User: How can a small helical binder cover exposed aromatic and aliphatic side chains while also accommodating the charges scattered among them? That is the problem posed by this site on UPF0102 protein C8P68_101154, from Bacteroidota.

Target: MPAHIELGKRGEQLARTHLEATGYEILDQNWTHAKAEIDIIAYKNGVIIFIEVKSRSYNYFGEPEDFVDRRKQRLLARAADEYIYLMNHQGEVRFDIVSVLFASDDSHKLKHIEDAFWPQPE

Starting 94-residue minibinder: MTAEEVKAEIDELIERLENRLEEVKDDPNKKDVREDVRIAIEILKEQRGRINEEILDGLAEEIQQTLYVLLGDDGFKNYDDFNRHYFGKLYRRR

The predicted pose of the binder on its target:
């Protein structure tokens, strides 16, 4: 039963809906560079926002290799830098998390954590 | 912090949540709070068993984010406010 794959897809859909409802313009989804994937890239008020979507349930909390740590943050930062370069973006950027928790009855709760992490430094 | 120190902090948090559950056990307007707190306790107990030195930071952040989804609407202003209340020293500030 590939429930975690469906949770990821459902979580991204819910995150996109939330972002659109709260005034964000969606620029890209599942954008990949150098083996890092940025789940959602959005734009609001001159800021590009790179969003990691976290989907969990009571019975599935994710695997250790999927946890965001310093190494993963550096990979995400590198991918974000490439995106900024390709878009010729001169403004600010931000890294957010949208966390989605699914209940056993298929209902969900969602929190958008703005400015959740900063890639860097030593 | 060591894995053992993090486990001790988790045990204290579980106790605080069990006390919260007792506080609201008979309040008919707090059914959702009781259910959310029960779920949070179960998550903490399960993830406590996964704590080790190799995944400590990543797991702590996953626990914080998940518990914020569950409990963040129970009187907290934002993520920082929630984490200072429940996680204290475990919560890293920017």
């Amino acid at each position: 039963m590939p429930a975690h794959i469906e949770l990821g897809k459902r979580g991204e859909q819910l995150a996109r809906t939330h972002l659109e409802a709260t005034g964000y313009e969606i620029l890209d989804q599942n954008w990949t560079h150098a083996k890092a994937e940025i789940d959602i890239i959005a734009y609001k008020n001159g800021v590009i926002i790179f969003i990691e979507v976290k989907s969990r349930s009571y019975n599935y909390f994710g695997e250790p290799e999927d946890f965001v740590d310093r190494r993963k943050q550096r990979l995400l930062a590198r991918a974000a830098d490439e995106y900024i370069y390709l878009m010729n973006h001169q403004g600010e950027v931000r890294f957010d998390i949208v966390s989605v928790l699914f209940a056993s009855d298929d209902s969900h709760k969602l929190k958008h954590i703005e400015d959740a992490f900063w890639p860097q430094p030593e | 912090m060591t894995a053992e120190e993090v486990k001790a902090e988790i045990d204290e948090l579980i106790e605080r949540l069990e006390n919260r559950l007792e506080e609201v056990k008979d309040d008919p307007n707090k059914k959702d709070v009781r259910e959310d707190v029960r779920i949070a306790i179960e998550i903490l107990k399960e993830q406590r068993g996964r704590i080790n030195e190799e995944i400590l930071d990543g797991l702590a952040e996953e626990i914080q984010q998940t518990l914020y989804v569950l409990l963040g609407d129970d009187g907290f202003k934002n993520y920082d406010d929630f984490n200072r209340h429940y996680f204290g020293k475990l919560y890293r500030r920017r």

Expert: The starting binder lays helices 2 and 3 across the target's F61, F67 and L101, with acidic side chains meeting nearby lysines and an arginine. All structures here are predicted, and every verdict on binding is computed from them, not measured. Each variant is built on and compared with the incumbent, the best design so far.

User: What does Q47N+E62M do?

Expert: It comes out ahead in the prediction and becomes the incumbent. Binder position 62, on helix 3, gives up salt bridges to target K54 and R56, and methionine lies against target R56 and F67. Binder N47 still touches target F61. A flexible nonpolar chain may suit this partly aromatic spot, though the two replacements share the credit.

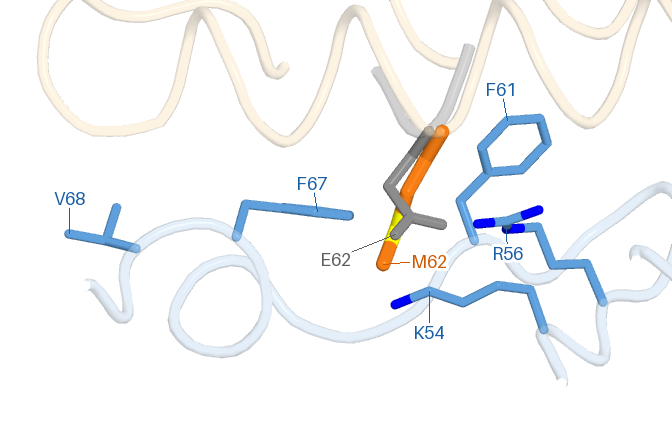
E62M near target K54, R56, F61 and F67, with the old side chain gray, the new one orange and target residues blue. Throughout, dashed lines are the polar contacts of just the one model drawn; the discussion ignores those that don't recur across predictions.

User: And I63M+T66S?

Expert: This pair is expected to hurt. Binder position 63 has no stable target contact either way. S66 keeps the hydrogen bond to target R56 but, lacking threonine's methyl group, loses contact with target F61 and L101. That loss may matter, although the whole binder also shifts.

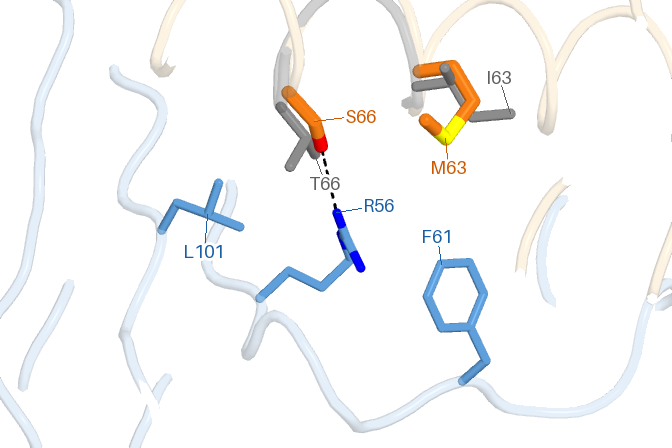
T66S and I63M with target R56, F61 and L101.

User: What about D36E?

Expert: It is expected to help, and is carried forward. On helix 2, aspartate pairs with target K109, whereas glutamate pairs with target R56, rests against Y58 and hydrogen-bonds to the N59 backbone. The extra methylene seems to bring the same charge within reach of better partners.

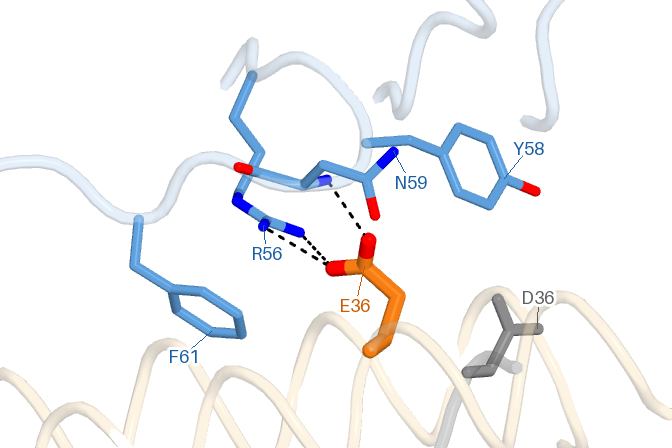
D36E with target R56, Y58, N59 and F61, the old binder laid onto the new pose.

User: How does I63V+Q65M+L70Y+D73R fare?

Expert: It falls far behind in the prediction. In the incumbent, these positions touch target F61, I97, Y58, L101 and K109, and binder D73 pairs with target K111. Reversing that charge could be costly, but the variant cannot be placed reliably, so there are no new contacts to interpret.

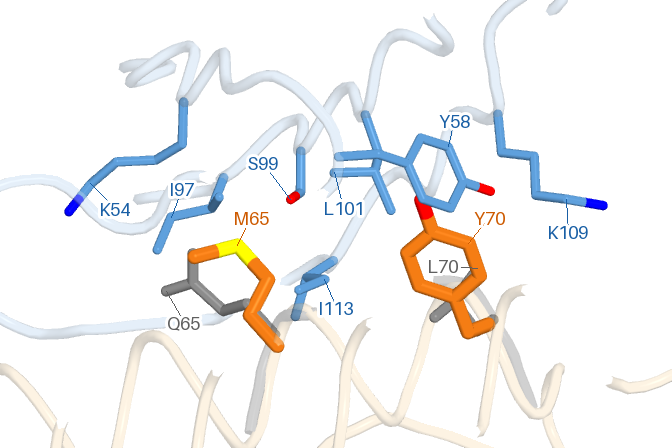
L70Y and Q65M laid onto the earlier pose, near target Y58, I97, L101 and K109.

User: What happens with I39A+V69I?

Expert: The variant comes out behind in the prediction. Binder I69 adds contacts with target V100 and L110, while A39 trades target N59 and F61 for Y58. The binder moves, and its E36 leaves target R56 for K109, which may outweigh the added packing.

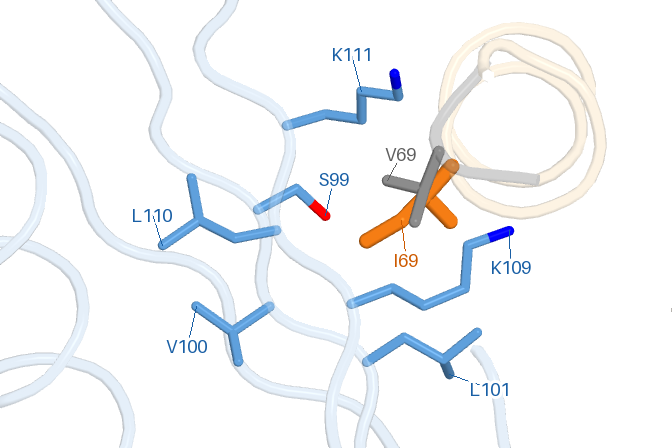
V69I with target S99, V100, L101, K109, L110 and K111.

User: And I39A+E54D?

Expert: Together they are expected to hurt badly. Binder I39 covers target N59 and F61, and binder E54 lies against target V68 and R70, hydrogen-bonding to the latter's backbone. Neither shorter side chain holds a lasting contact, so two separate footholds appear to go at once.

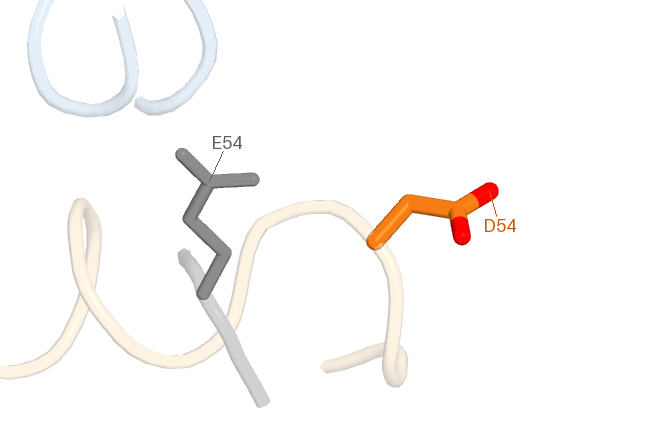
E54D, the old binder laid onto the new pose, with no target residue close enough to draw.

User: What about Y68W+V69I?

Expert: The prediction is about level, so the incumbent stays. Binder W68 meets target K111 and I113 as tyrosine does, and I69 keeps valine's partners, target S99, L101, K109 and K111. Extra bulk over these strands apparently adds little.

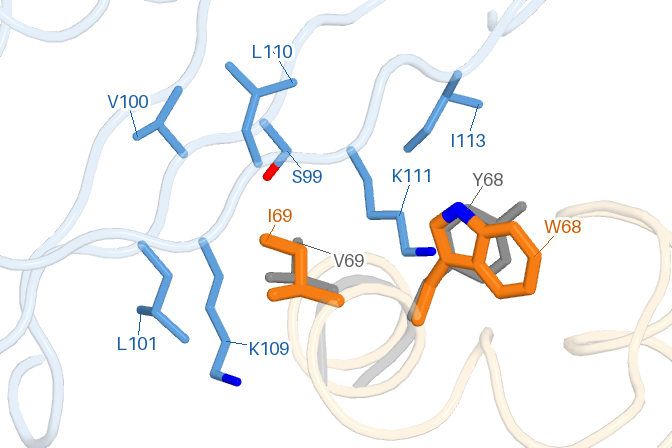
V69I and Y68W with target S99, L101, K109, K111 and I113.

User: What does E54D do alone?

Expert: It comes out behind in the prediction. Aspartate only grazes target V68 and loses both the packing and the backbone hydrogen bond at target R70. Binder E36 also parts from target R56. With the charge unchanged, reach is the likely issue.

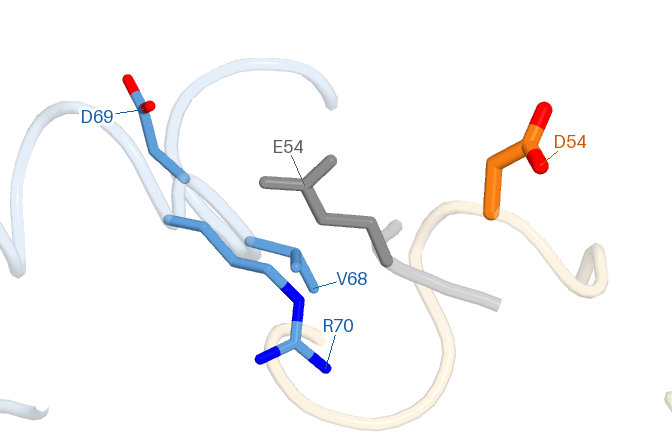
E54D with target V68, D69 and R70.

User: How about D32R+I39A+I43F+L59I?

Expert: This set comes out ahead in the prediction, and all four replacements are kept. Where binder I43 touches only target F61, F43 also reaches target E63, P64 and F67. Binder R32, A39 and I59 retain their predecessors' partners. A ring spanning two phenylalanines and a proline is a plausible source of the gain, but it is not isolated. I39A, present in two earlier losses, is evidently tolerable in this company.

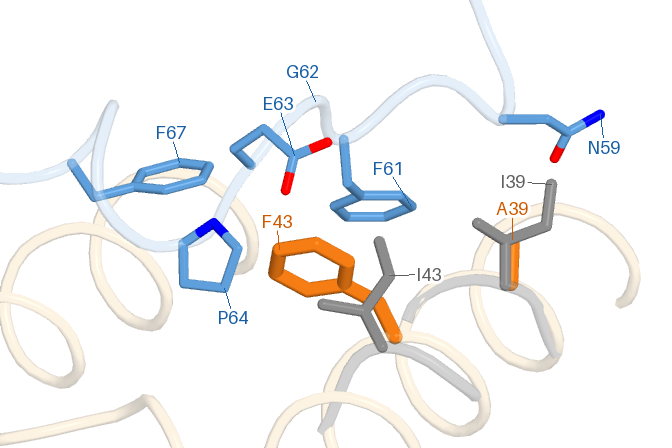
I43F and I39A with target N59, F61, E63, P64 and F67.

User: What follows from R50Q+R94M?

Expert: The pair is expected to hurt. Binder R50 forms salt bridges with target E63 and E65, while glutamine merely brushes target P64. At the binder's tail, M94 keeps contact with target Q73 and the W118 backbone but loses the salt bridge to target D69. Removing positive partners for these acids probably explains the decline.

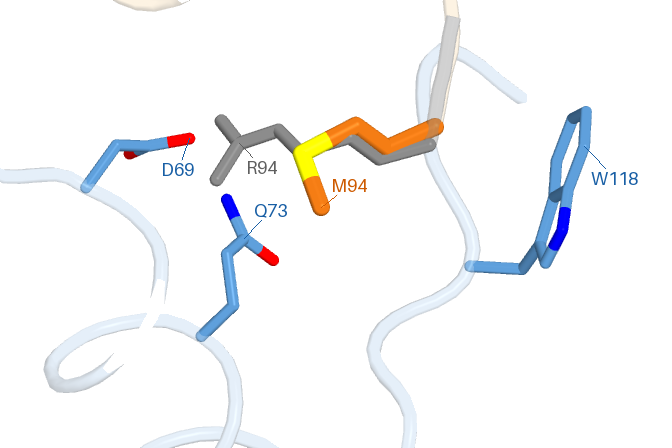
R94M with target D69, Q73 and W118.

User: And A40M?

Expert: The prediction puts it ahead, making it the incumbent. Both side chains touch target F61 from helix 2, but methionine may cover the ring more fully. Elsewhere, binder E36 regains packing against target Y58, and binder I55 reaches target E65, so small adjustments could contribute too.

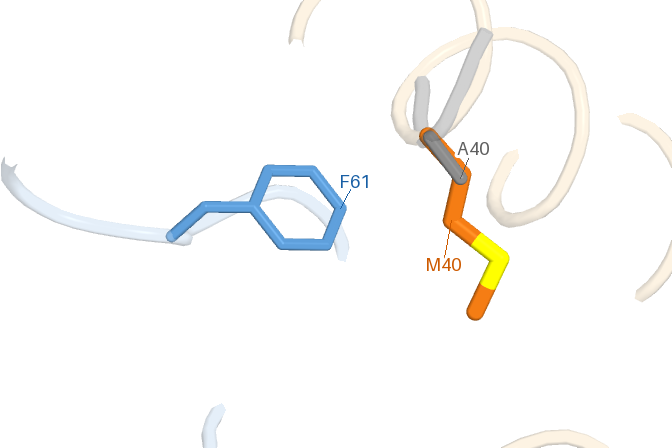
A40M beside target F61.

User: What about E36Y+F43K+D73A+R94F?

Expert: It lands far behind in the prediction. Binder positions 36 and 73 lose their salt bridges to target R56 and K111. K43 keeps target F61 and bonds to the G62 backbone, but leaves P64 and F67. Binder F94 stays against target Q73 without hydrogen-bonding to it. Lost charge pairing and lost aromatic packing could both be responsible.

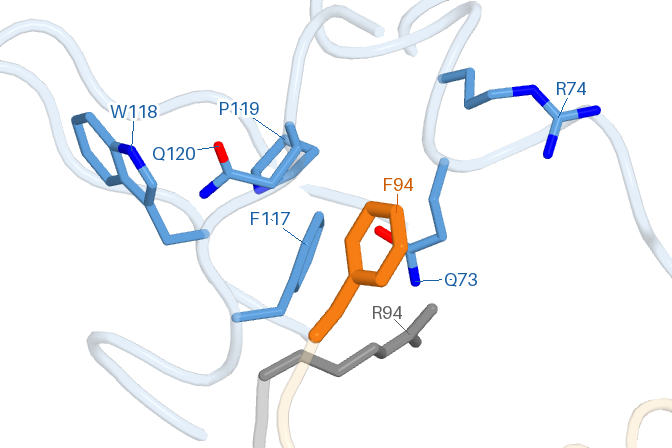
R94F with target Q73, F117 and W118.

User: How does R32V+E54D+Y79V+R93K compare?

Expert: It is expected to hurt considerably. The binder's new valines still touch target Y58 and I113. D54 gains a salt bridge to target R70 but loses the bond to its backbone, and K93 drops arginine's hydrogen bonds to the backbone of target D115 and A116. Those missing bonds are reasonable suspects.

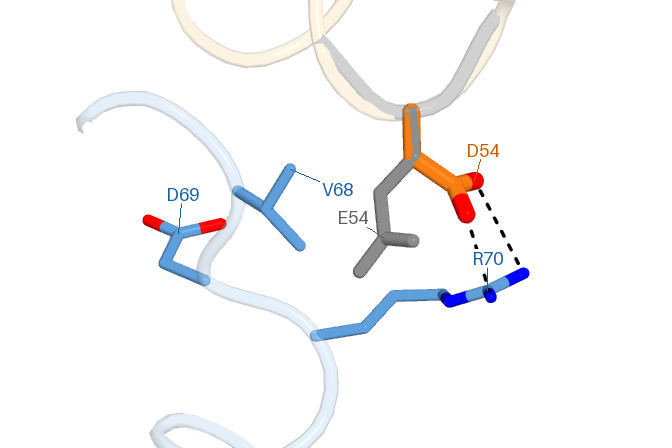
E54D beside target V68, D69 and R70.

User: And E36W+N47Y+I55L+V69Q?

Expert: This variant comes out far behind in the prediction. Binder Y47 adds a hydrogen bond to target E63, and Q69 adds others to target S99 and K109. However, W36 gives up the salt bridge to target R56, and L55 loses target E65. Burying a polar amide costs it its bonds to water, so the new bonds may not compensate for those losses.

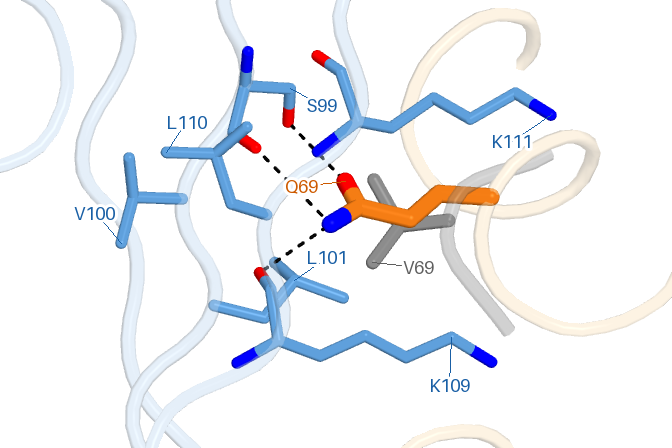
V69Q with target S99, L101, K109 and K111.

User: What does E36R do?

Expert: It is expected to hurt. Arginine lies against target Y58 and F61 and bonds to the backbone of S57 and Y58, but glutamate's salt bridge to target R56 and bond to N59 disappear. This suggests the position favors an acid long enough to reach them.

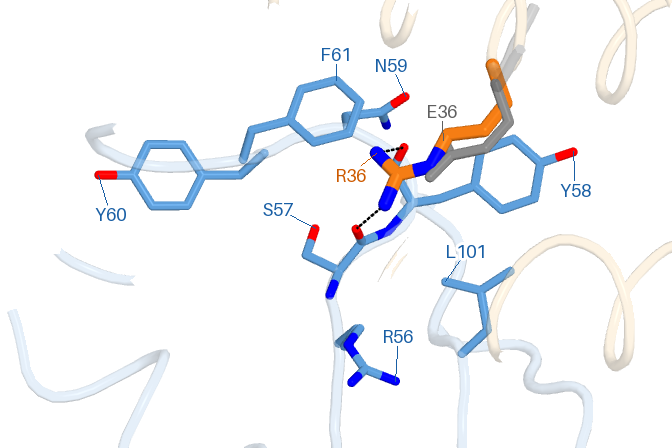
E36R with target R56, S57, Y58, N59 and F61.

User: What about M62D?

Expert: The prediction places it behind. Binder M62 spans target R56, F61 and F67, whereas aspartate touches only F67 and forms no salt bridge. A short, charged group seems a poor cover for these rings, consistent with the earlier gain when methionine replaces glutamate.

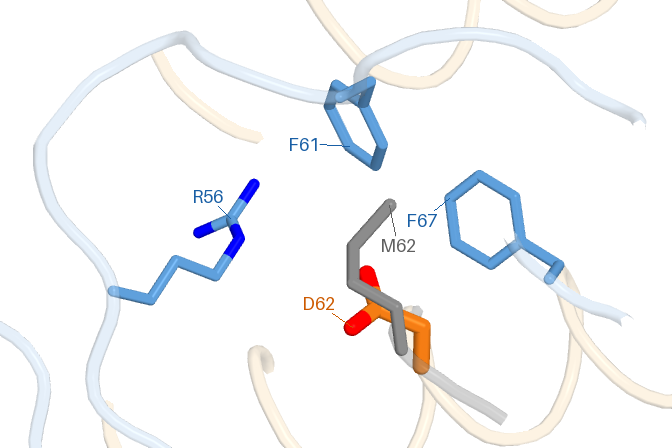
M62D with target R56, F61 and F67.

User: And I55F+R94S?

Expert: That pair comes out behind in the prediction. Binder F55 keeps isoleucine's partners, target P64, E65 and V68. S94 only skims target Q73 and F117, where arginine packs against both and hydrogen-bonds to Q73. A looser tail may be the cause, though the bulkier F55 cannot be excluded.

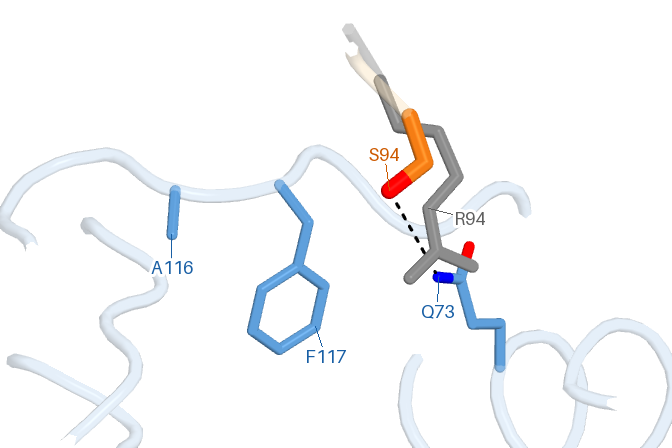
R94S with target Q73, A116 and F117.

User: How does E35N fare?

Expert: It is essentially a tie in the prediction, and the incumbent stands. Either side chain makes only glancing contact with target N59, so this charge appears to matter little.

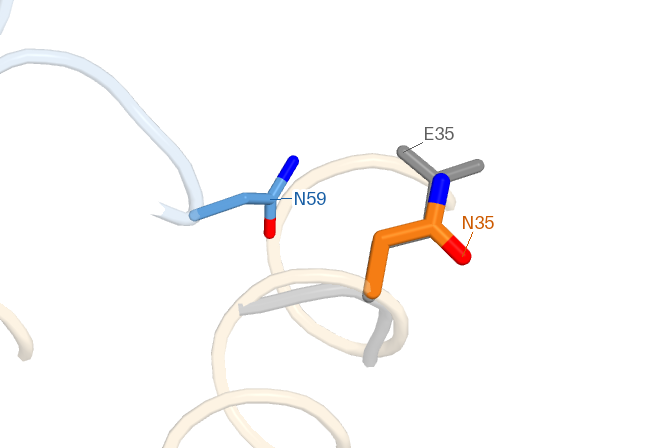
E35N beside target N59.

User: Which design is best overall, and what does this target want from a binder?

Expert: The best carries D32R+D36E+I39A+A40M+I43F+Q47N+L59I+E62M. It comes out far ahead of the start in the prediction, with a confidently modelled interface.

Final design: MTAEEVKAEIDELIERLENRLEEVKDDPNKKRVREEVRAMIEFLKENRGRINEEILDGIAEMIQQTLYVLLGDDGFKNYDDFNRHYFGKLYRRR

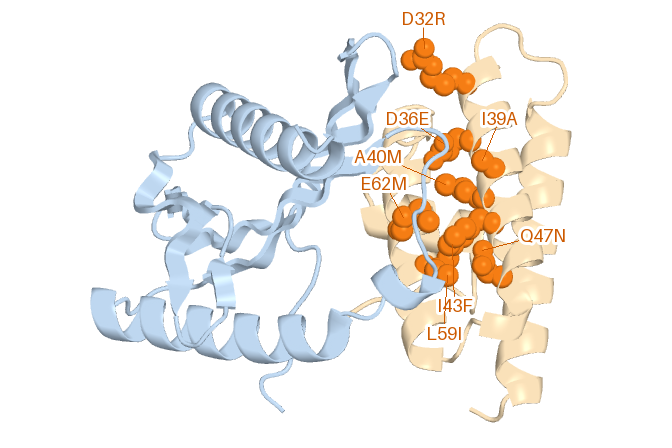
The final complex, with the target pale blue, the binder pale orange and side chains that differ from the start as orange spheres.

The predictions favor a nonpolar center, with binder M40, F43, I55, I59 and M62 covering the patch formed by target F61, P64 and F67. Single replacements support methionine at 40 and 62, while the case for an aromatic ring at 43 rests on combined changes. Alongside, binder T66, Y68, V69, L70 and Y79 cover the target's strands around L101, K111 and I113, where enlarging 68 and 69 together brings no predicted gain.

Around that center, they favor charged side chains with enough reach. The clearest are glutamate at binder 36, for target R56 and the N59 backbone, and glutamate at binder 54, for the target's R70 backbone. Combined replacements also suggest keeping binder R50 for target E63 and E65, binder D73 for target K111, and the tail's R93 and R94 for target Q73 and D115 through F117.

They disfavor aspartate at binder 36, 54 or 62, reversing the charge at 36, and stripping away the outer salt bridges. Additional contacts alone do not promise better predicted binding, especially when existing charge pairs or backbone hydrogen bonds are lost in exchange.